The target is a minor capsid protein from an unclassified member of the Caudoviricetes, the tailed bacteriophages, and the sequence modelled may be only one domain of it. Target sequence: MARSEVNYIYDAAAAFRAPGLAALTADATLGTFALDKLVNVRPSSQRGKLASQEYDIVIVVESAVTPNADETYRVNAVVDGVTVGSLLLAGAGQYVLCLDAATIEKVAATHAEIALALDVSGTAPSIKLSAWIV

The site is mostly a strand surface. Nonpolar residues from Thr83 to Leu88 and from Val96 to Leu99 form its middle, with exposed backbone between them. Charge surrounds this: Arg74 on one side, Glu54, Asp56 and Asp100 on another, and Lys106 on a nearby helix.

The binder is a helical miniprotein of 63 residues. Starting design: PSPEEYYGLSPREMERKARELVRERGPEAAFFFFQNEVYNYYSKRQRRPYRRQVKRIFRRYLQ

Backbone model:
């Protein structure tokens, strides 16, 4: 089970998916976020150096069931159809999907939009989660 | 293998395990495993040094 030692606070303005939505039982797009929105709100000390920047996406799993022990849950971060990050979700908890700016720049130099996609497998998958970028 | 089993490895051990995982899963999947899954076991203070080490190890695999 993956665990984060940092408690992040949900930010609706930076959300891919709001908390409290119904469980997902199949592959789904969780939402998108345009990275240029972050440039205008970040501290000036972090501005302008994309190759040295990271983006953390917080994923909170409210519940993830494995009734047949074959269910898996994975979140992929996708830019222009290219997976730039991937994280297996092992159960309820808080997770961080860290993306490297240099990896994103290889795919999209400007105006990058990150899409989060849920990939589920198994007999009866069901997961409740929310996600936002920090 | 569980990401927790890869937490706290020395740089040399991590490099060795990374090579094994690259052979088993390919370079991108191995990179995401360390960069995203193992990453979640590190404290906030240790995450940036850890990320730099992972990028150093994977530089030649992800050109």
């Amino acid at each position: 089970m993956a665990r984060s030692e940092v408690n992040y606070i949900y930010d609706a303005a930076a959300a891919f998916r709001a908390p409290g939505l119904a469980a997902l039982t199949a592959d789904a797009t969780l939402g998108t976020f345009a990275l240029d929105k972050l440039v205008n709100v970040r501290p000036s000390s972090q501005r302008g150096k994309l190759a040295s920047q990271e983006y953390d996406i917080v994923i909170v799993v409210e519940s993830a069931v494995t009734p047949n022990a074959d269910e898996t849950y994975r979140v992929n971060a996708v830019v222009d159809g290219v997976t730039v990050g991937s994280l297996l979700l092992a159960g309820a908890g808080q997770y961080v999907l860290c993306l490297d700016a240099a990896t994103i720049e290889k795919v999209a130099a400007t105006h990058a939009e990150i899409a989060l996609a849920l990939d589920v497998s198994g007999t009866a998958p069901s997961i409740k989660l929310s996600a936002w970028i920090v | 293998p569980s990401p927790e089993e890869y937490y706290g490895l020395s740089p040399r051990e991590m490099e060795r395990k990374a090579r094994e995982l690259v052979r088993e899963r390919g370079p991108e999947a191995a990179f995401f495993f360390f960069q995203n899954e193992v990453y979640n076991y590190y404290s906030k203070r240790q995450r940036r040094p850890y990320r730099r080490q992972v990028k150093r190890i994977f530089r030649r695999y992800l050109q």

Its second helix supplied Phe32, Asn36, Glu37, Tyr39 and Asn40 to the strands, and its third supplied Lys44, Arg48, Arg51 and Lys55, largely to the acidic edge. The effects on binding described here are plausible, but they are only predictions, and the structures behind them were computed, not measured.

The first mutant combined p.Tyr41Arg on helix 2, p.Arg51Lys on helix 3 and p.Gln63Phe in the C-terminal loop. It ranked worse than the starting design, which remained the running best. Arg51 had paired with the target's Glu54 and packed against Glu54 and Cys98, while Tyr41 and Gln63 made only slight contact. The mutant's own placement was uncertain, so its new contacts cannot be read. Lysine keeps the positive charge but is a smaller group, which may have mattered; the three changes cannot be separated.

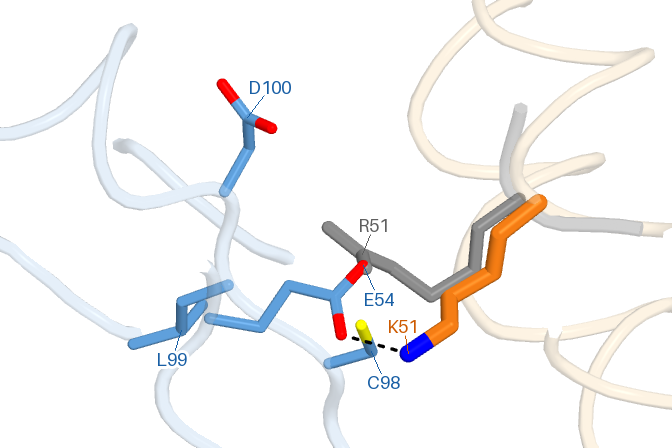
p.Arg51Lys beside the target's Glu54, Cys98, Leu99 and Asp100, with the old side chain in gray, the new one in orange and target residues in blue. Here and below, any dashes link polar atoms that lie close in one sampled model; a bond that most other predictions lack is treated as absent in the text.

The next mutant carried one change, p.Asn36Ile, in the middle of helix 2. It ranked far worse, and the running best was unchanged. The Asn36 side chain had hydrogen-bonded to the backbone of the target's Ser86 and Cys98 and packed on Leu87 and Leu97. Isoleucine can pack but cannot form hydrogen bonds through its side chain, which probably left that backbone unsatisfied.

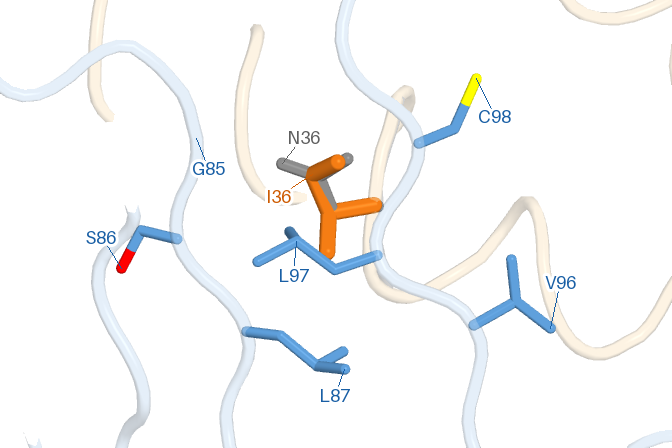
p.Asn36Ile, laid onto the earlier pose, near the target's Gly85, Ser86, Leu87, Val96, Leu97 and Cys98.

Then came p.Glu37Lys, one position along the same helix. The modelled interface deteriorated badly, and the change was dropped. Glu37 had formed a salt bridge with the target's Arg74 while packing on Leu87 and Leu88. Lysine puts a positive charge opposite another positive charge, so repulsion is the likely reason.

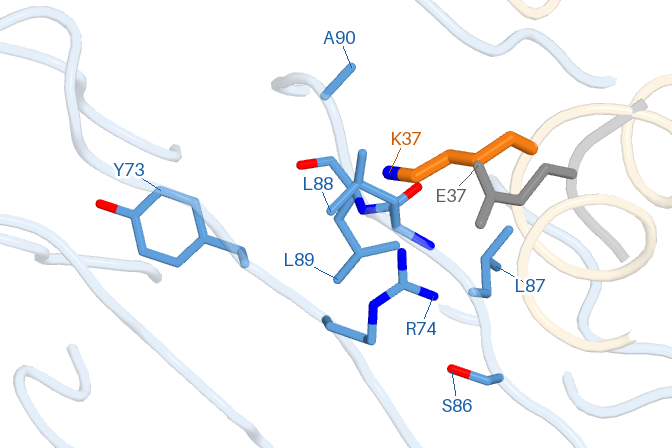
p.Glu37Lys, laid onto the earlier pose, near the target's Arg74, Leu87 and Leu88.

Another mutant joined p.Gln35Asn and p.Tyr41Phe on helix 2 with p.Arg51Ala on helix 3. It was expected to reduce affinity by a large margin, and the starting design stayed in front. Gln35 and Tyr41 had made little contact, whereas Arg51 held the salt bridge to the target's Glu54. Alanine has neither charge nor reach, so its loss may have weighed most, but this mutant does not isolate it.

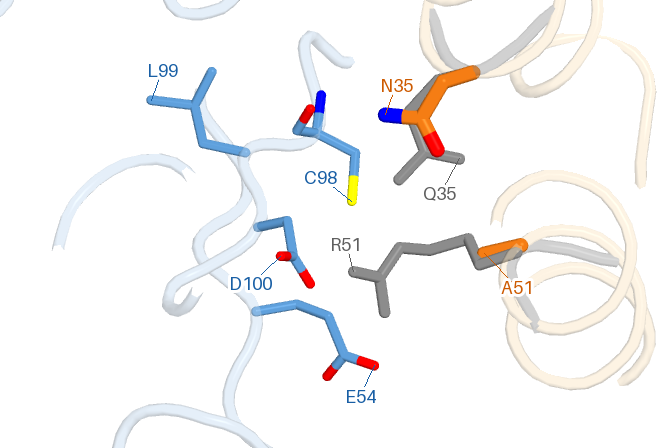
p.Arg51Ala and p.Gln35Asn, laid onto the earlier pose, near the target's Glu54, Cys98, Leu99 and Asp100.

Position 37 was tested again with p.Glu37Phe alone. This too ranked far worse than the running best, which was kept. Phenylalanine might have suited the neighbouring Leu87 and Leu88 of the target, but it cannot pair with Arg74. The inference is that losing the negative charge cost more than any added nonpolar surface could return.

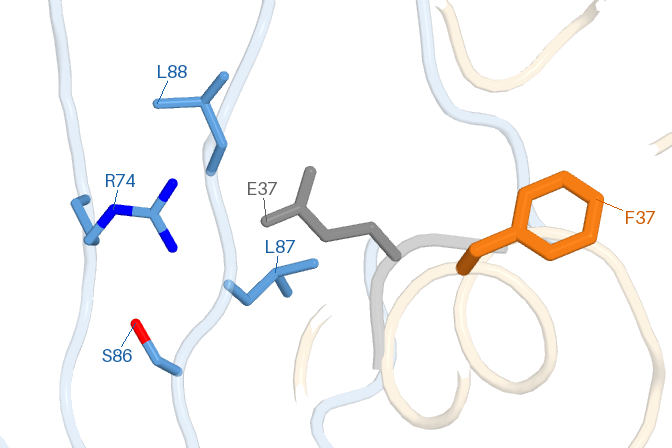
p.Glu37Phe, laid onto the earlier pose, near the target's Arg74, Ser86, Leu87 and Leu88.

Helix 3 was changed at three places together: p.Arg47Gln, p.Arg48Gln and p.Lys55Gly. The modelled interaction became much weaker, and none of the three was carried forward. Arg48 had paired with the target's Glu54 and Lys55 with its Asp100; Arg47 only grazed the target. All three changes removed positive charge facing an acidic edge, a plausible common cause, though their shares are unknown.

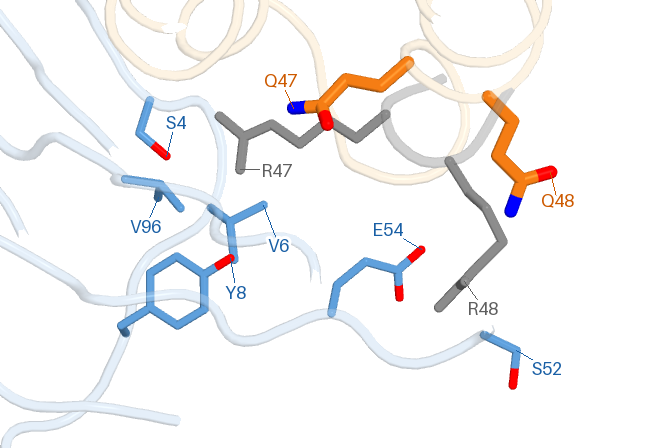
p.Arg47Gln and p.Arg48Gln, laid onto the earlier pose, near the target's Val6, Tyr8, Glu54 and Val96.

A single change, p.Arg51Glu, followed on helix 3. It ranked far worse, leaving the starting design as the running best. Arg51 had been paired with the target's Glu54, and glutamate would replace that attraction with two like charges. Repulsion is the simplest explanation, although the model settled on no reliable placement for this mutant.

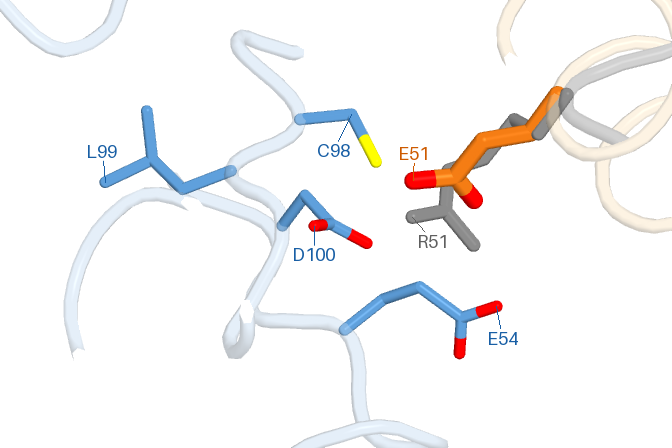
p.Arg51Glu, laid onto the earlier pose, near the target's Glu54, Cys98, Leu99 and Asp100.

The following mutant combined p.Met14Leu on helix 1 with p.Gln46Asp and p.Lys55Arg on helix 3. It ranked better and became the running best, carrying all three changes forward. Positions 14 and 46 had no steady contact with the target before or after. Arg55 kept the salt bridge that Lys55 had made to the target's Asp100 and also packed on it. Elsewhere, Tyr41 now packed on the target's Met1, and the backbone of Tyr61 hydrogen-bonded to Lys106. Arginine's larger charged group may have helped at Asp100, but the gain belongs to the combination.

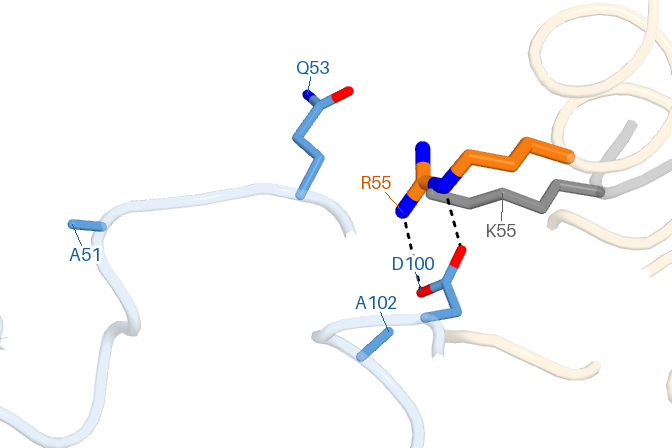
p.Lys55Arg near the target's Ala51, Gln53, Asp100 and Ala102.

On that new background, p.Asn40Tyr on helix 2 was joined by p.Arg47Asp and p.Tyr61Leu on helix 3. The mutant ranked far worse and was set aside. The Asn40 side chain had hydrogen-bonded to the backbone of the target's Val96 and packed on Tyr95 and Val96; Tyr61 had contributed its backbone bond to Lys106, and Arg47 very little. Tyrosine is much bulkier than asparagine and may not have fitted, but the other two changes could equally share the blame.

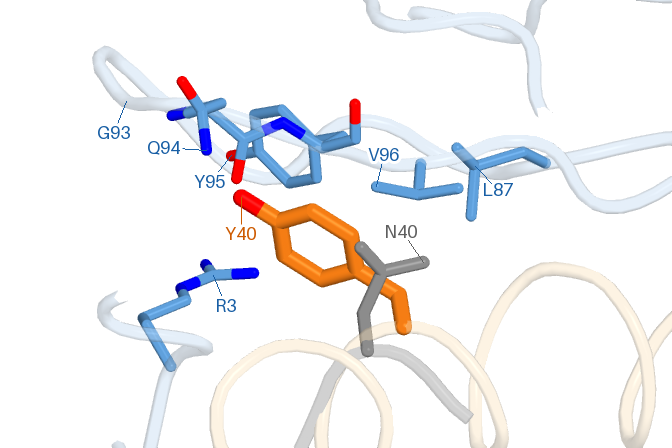
p.Asn40Tyr, laid onto the earlier pose, near the target's Leu87, Gln94, Tyr95 and Val96.

Next, p.Asn36Asp, p.Arg51Gln and p.Tyr61Lys were made together. The modelled interface deteriorated sharply, and the running best held. Asn36 had bonded to the backbone of the target's Ser86 and Cys98, and Arg51 had paired with Glu54. Aspartate is close to asparagine in size but brings a negative charge, while glutamine gives up arginine's positive one. Either could have hurt, and nothing here tells them apart.

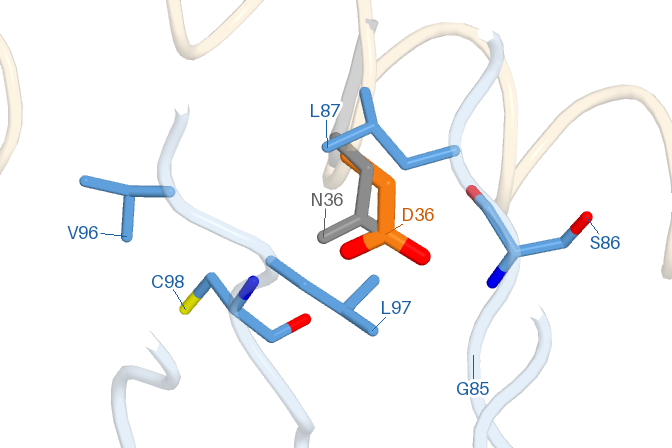
p.Asn36Asp, laid onto the earlier pose, near the target's Ser86, Leu87, Leu97 and Cys98.

Position 37 then received p.Glu37Asp, alone. The mutant ranked far better and became the running best. Asp37 kept the salt bridge to the target's Arg74, and its side chain gained a hydrogen bond to the backbone of Leu88; it still packed on Leu88 but no longer on Leu87. Around it, Pro3 came to pack on the target's Leu88, and Gln35 and Asn36 on Cys98, while Tyr41 lost Met1. The shorter acid probably kept the needed charge and sat better against the strand.

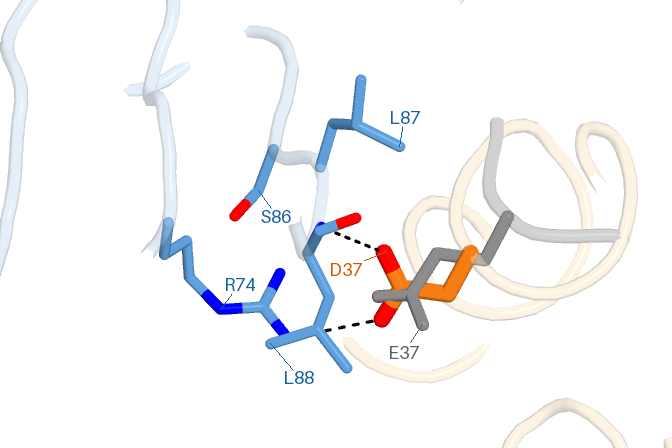
p.Glu37Asp near the target's Arg74, Ser86, Leu87 and Leu88.

The same position was tried with p.Asp37Tyr. This was predicted to reduce affinity greatly, so Asp37 was retained. Tyrosine is polar at its tip and can pack, but it has no negative charge for the target's Arg74. That missing charge is the likeliest reason.

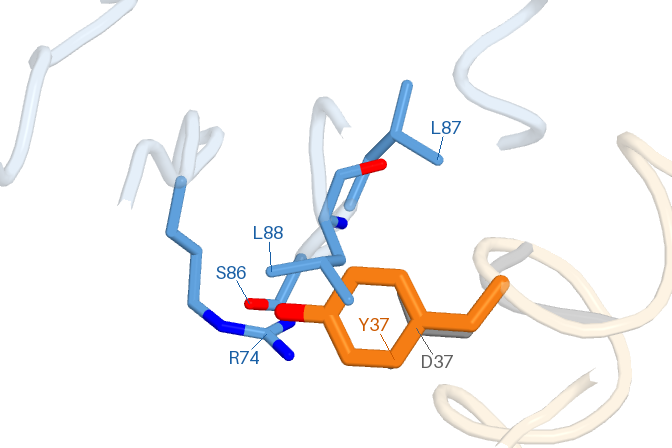
p.Asp37Tyr, laid onto the earlier pose, near the target's Arg74, Ser86, Leu87 and Leu88.

Near the end of helix 3, p.Leu62Phe was tested by itself. It ranked far worse, and the running best stood. Leu62 had packed on the target's Asp100. With phenylalanine that packing went, and the backbone bond to Lys106 came from residue 62 instead of Tyr61; the Gln35 side chain also gained a bond to the backbone of Cys98. Phenylalanine's extra bulk may have disturbed this end, but the contacts do not explain so large a drop.

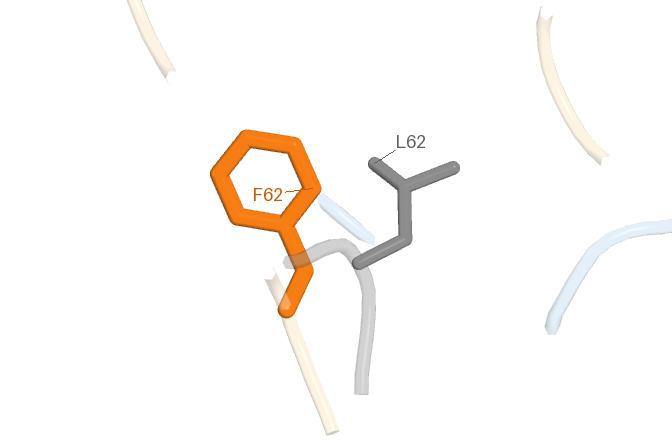
p.Leu62Phe, with the earlier binder laid onto the new pose; no target residue lies close enough to be drawn.

On helix 2, p.Tyr39His was the only change in the next mutant. The modelled interaction was far weaker, and Tyr39 was kept. Tyr39 had packed on the target's Val96 and Cys98. Histidine is also aromatic, but it is smaller and more polar, and so probably covers this nonpolar patch less well.

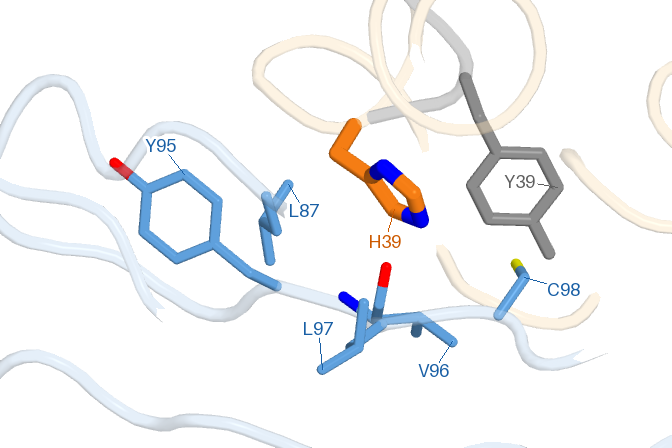
p.Tyr39His, laid onto the earlier pose, near the target's Tyr95, Val96, Leu97 and Cys98.

Three changes on helix 2 were then combined: p.Phe31His, p.Phe32Tyr and p.Asn40Trp. The mutant ranked far worse and went no further. Phe32 had packed along the target's Thr83 to Ser86, and Asn40 had held the Val96 backbone and packed on Tyr95; Phe31 had only brushed the target. Tryptophan is far larger than asparagine and cannot replace its amide, a plausible problem, but the individual effects remain hidden.

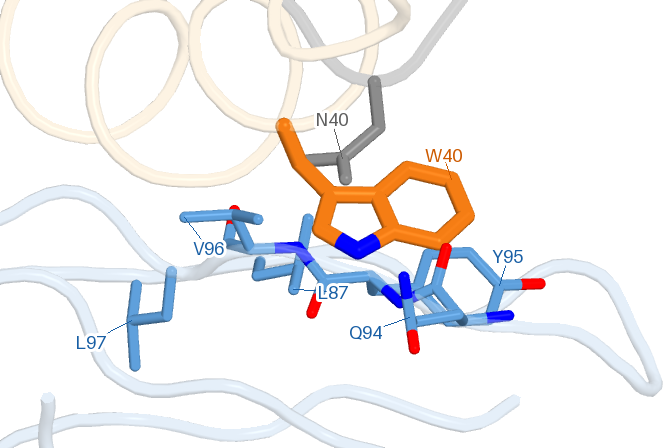
p.Asn40Trp, laid onto the earlier pose, near the target's Leu87, Gln94, Tyr95, Val96 and Leu97.

Two of those changes, p.Phe32Tyr and p.Asn40Trp, returned with p.Gln63Trp in place of the change at Phe31. Again the mutant ranked far worse, with no effect on the running best. The large loss therefore did not depend on p.Phe31His. Tyrosine adds a polar hydroxyl to a side chain that had packed on the target's Thr83 to Ser86, which may not suit it, yet Phe32 and Asn40 were still not tested apart.

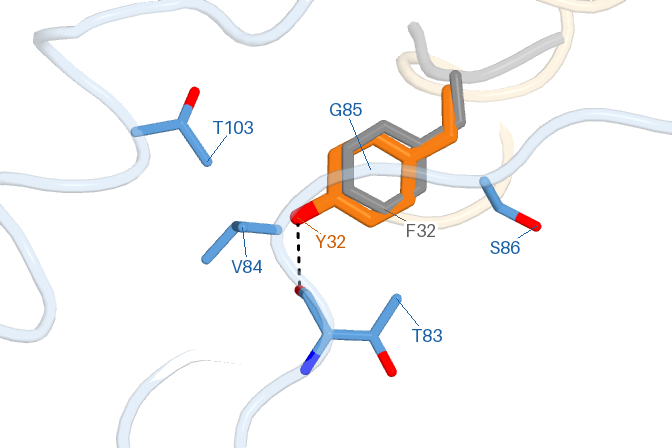
p.Phe32Tyr near the target's Thr83, Val84, Gly85, Ser86 and Thr103.

Position 51 was revisited with p.Arg51Ser alone. It was expected to reduce affinity strongly, and arginine stayed. In the running best, the Arg51 side chain paired with the target's Glu54 and Asp56, bonded to the backbone of Leu99 and packed on Glu54 and Cys98. Serine kept only a hydrogen bond to Glu54, and packing by Gln35, Asn36 and Asp37 was lost as well. A short, uncharged side chain probably could not hold this acidic edge.

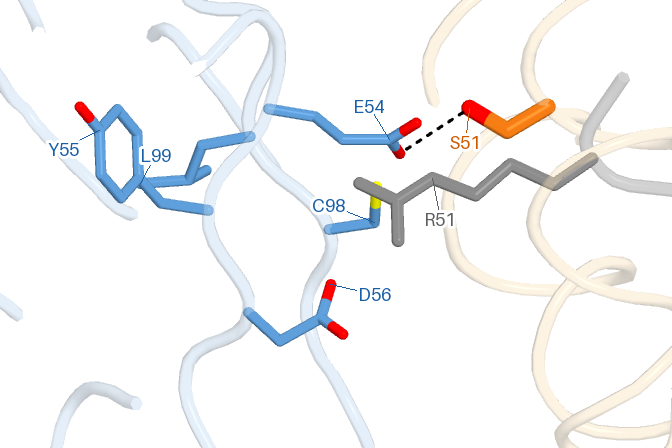
p.Arg51Ser near the target's Glu54, Tyr55, Asp56, Cys98 and Leu99.

The next mutant brought together p.Asn36Asp, p.Asp37Gln and p.Tyr61Trp. It ranked far worse, and none of its changes was adopted. It disturbed Asn36, bound to the backbone of the target's Ser86 and Cys98, and Asp37, paired with Arg74. Glutamine is polar but uncharged, so the salt bridge would be lost; that fits the drop without proving which change caused it.

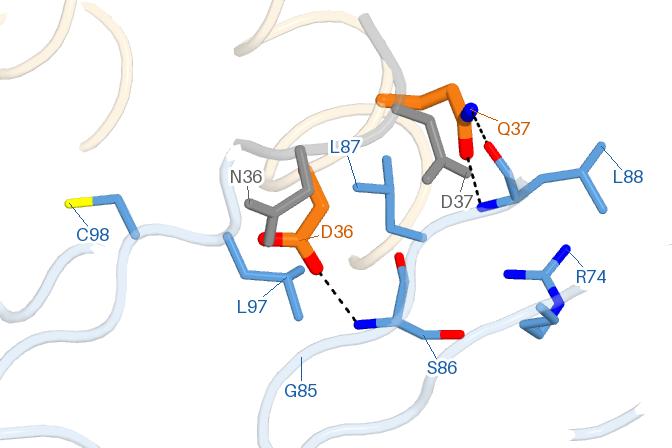
p.Asn36Asp and p.Asp37Gln near the target's Arg74, Ser86, Leu87, Leu88 and Cys98.

Last came p.Arg55Leu, alone on helix 3. It ranked worse, a plain loss but not a large one, and Arg55 was kept. Leucine still packed on the target's Asp100 but gave up the salt bridge, and the backbone bond to Lys106 passed from Tyr61 to Leu62. An uncharged side chain beside an acid is the likely weakness.

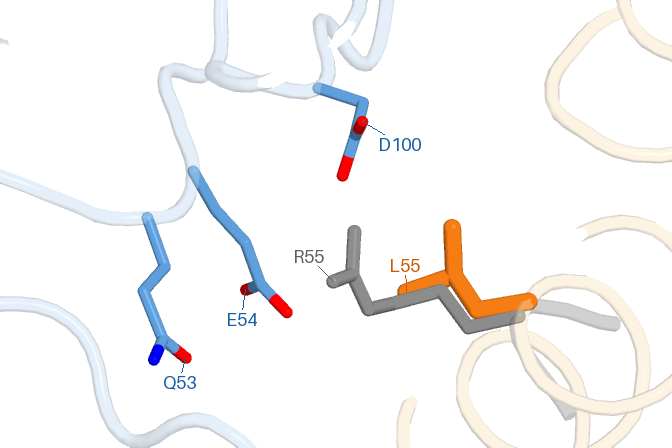
p.Arg55Leu near the target's Gln53, Glu54 and Asp100.

The best design overall was therefore the p.Glu37Asp mutant, which also carried p.Met14Leu, p.Gln46Asp and p.Lys55Arg. It ranked far better than the starting design. Best design: PSPEEYYGLSPRELERKARELVRERGPEAAFFFFQNDVYNYYSKRDRRPYRRQVRRIFRRYLQ

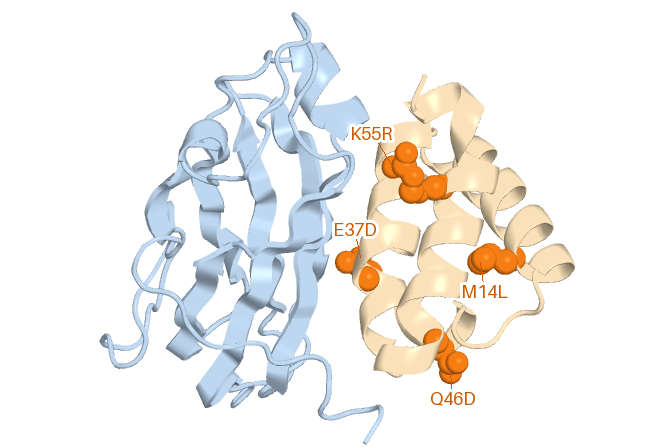
The whole complex, target in pale blue and binder in pale orange, with the side chains that differ from the start as orange spheres.

Taken together, the predictions favored a binder that met this target's strands with a few well-matched polar groups among its nonpolar contacts, and its acidic edge with positive charge. Position 37 gave the clearest lesson. It wanted a negative charge opposite the target's Arg74, and a short one: aspartate was preferred to glutamate, while lysine, phenylalanine and tyrosine each failed alone. Position 51 wanted arginine for Glu54 and Asp56; serine and glutamate were each strongly disfavored, and lysine, alanine and glutamine appeared only in losing combinations.

Asn36 was best left as a neutral amide that could bond to the strand backbone. Isoleucine failed there by itself, whereas the case against aspartate rests on combinations. Tyr39 was favored over histidine on the Val96 and Cys98 patch, and Leu62 over phenylalanine, though the reason for the latter is unclear. Position 55 favored a positive charge facing Asp100: leucine was worse, and arginine arrived in a combination that improved the ranking.

The evidence is softer elsewhere. Keeping Phe32 and Asn40 is prudent, since bulkier or more polar replacements lost, but always in company. The same caution covers Arg48 and Tyr61. What the predictions most consistently advised against was removing or reversing a charge that already had a partner on the target.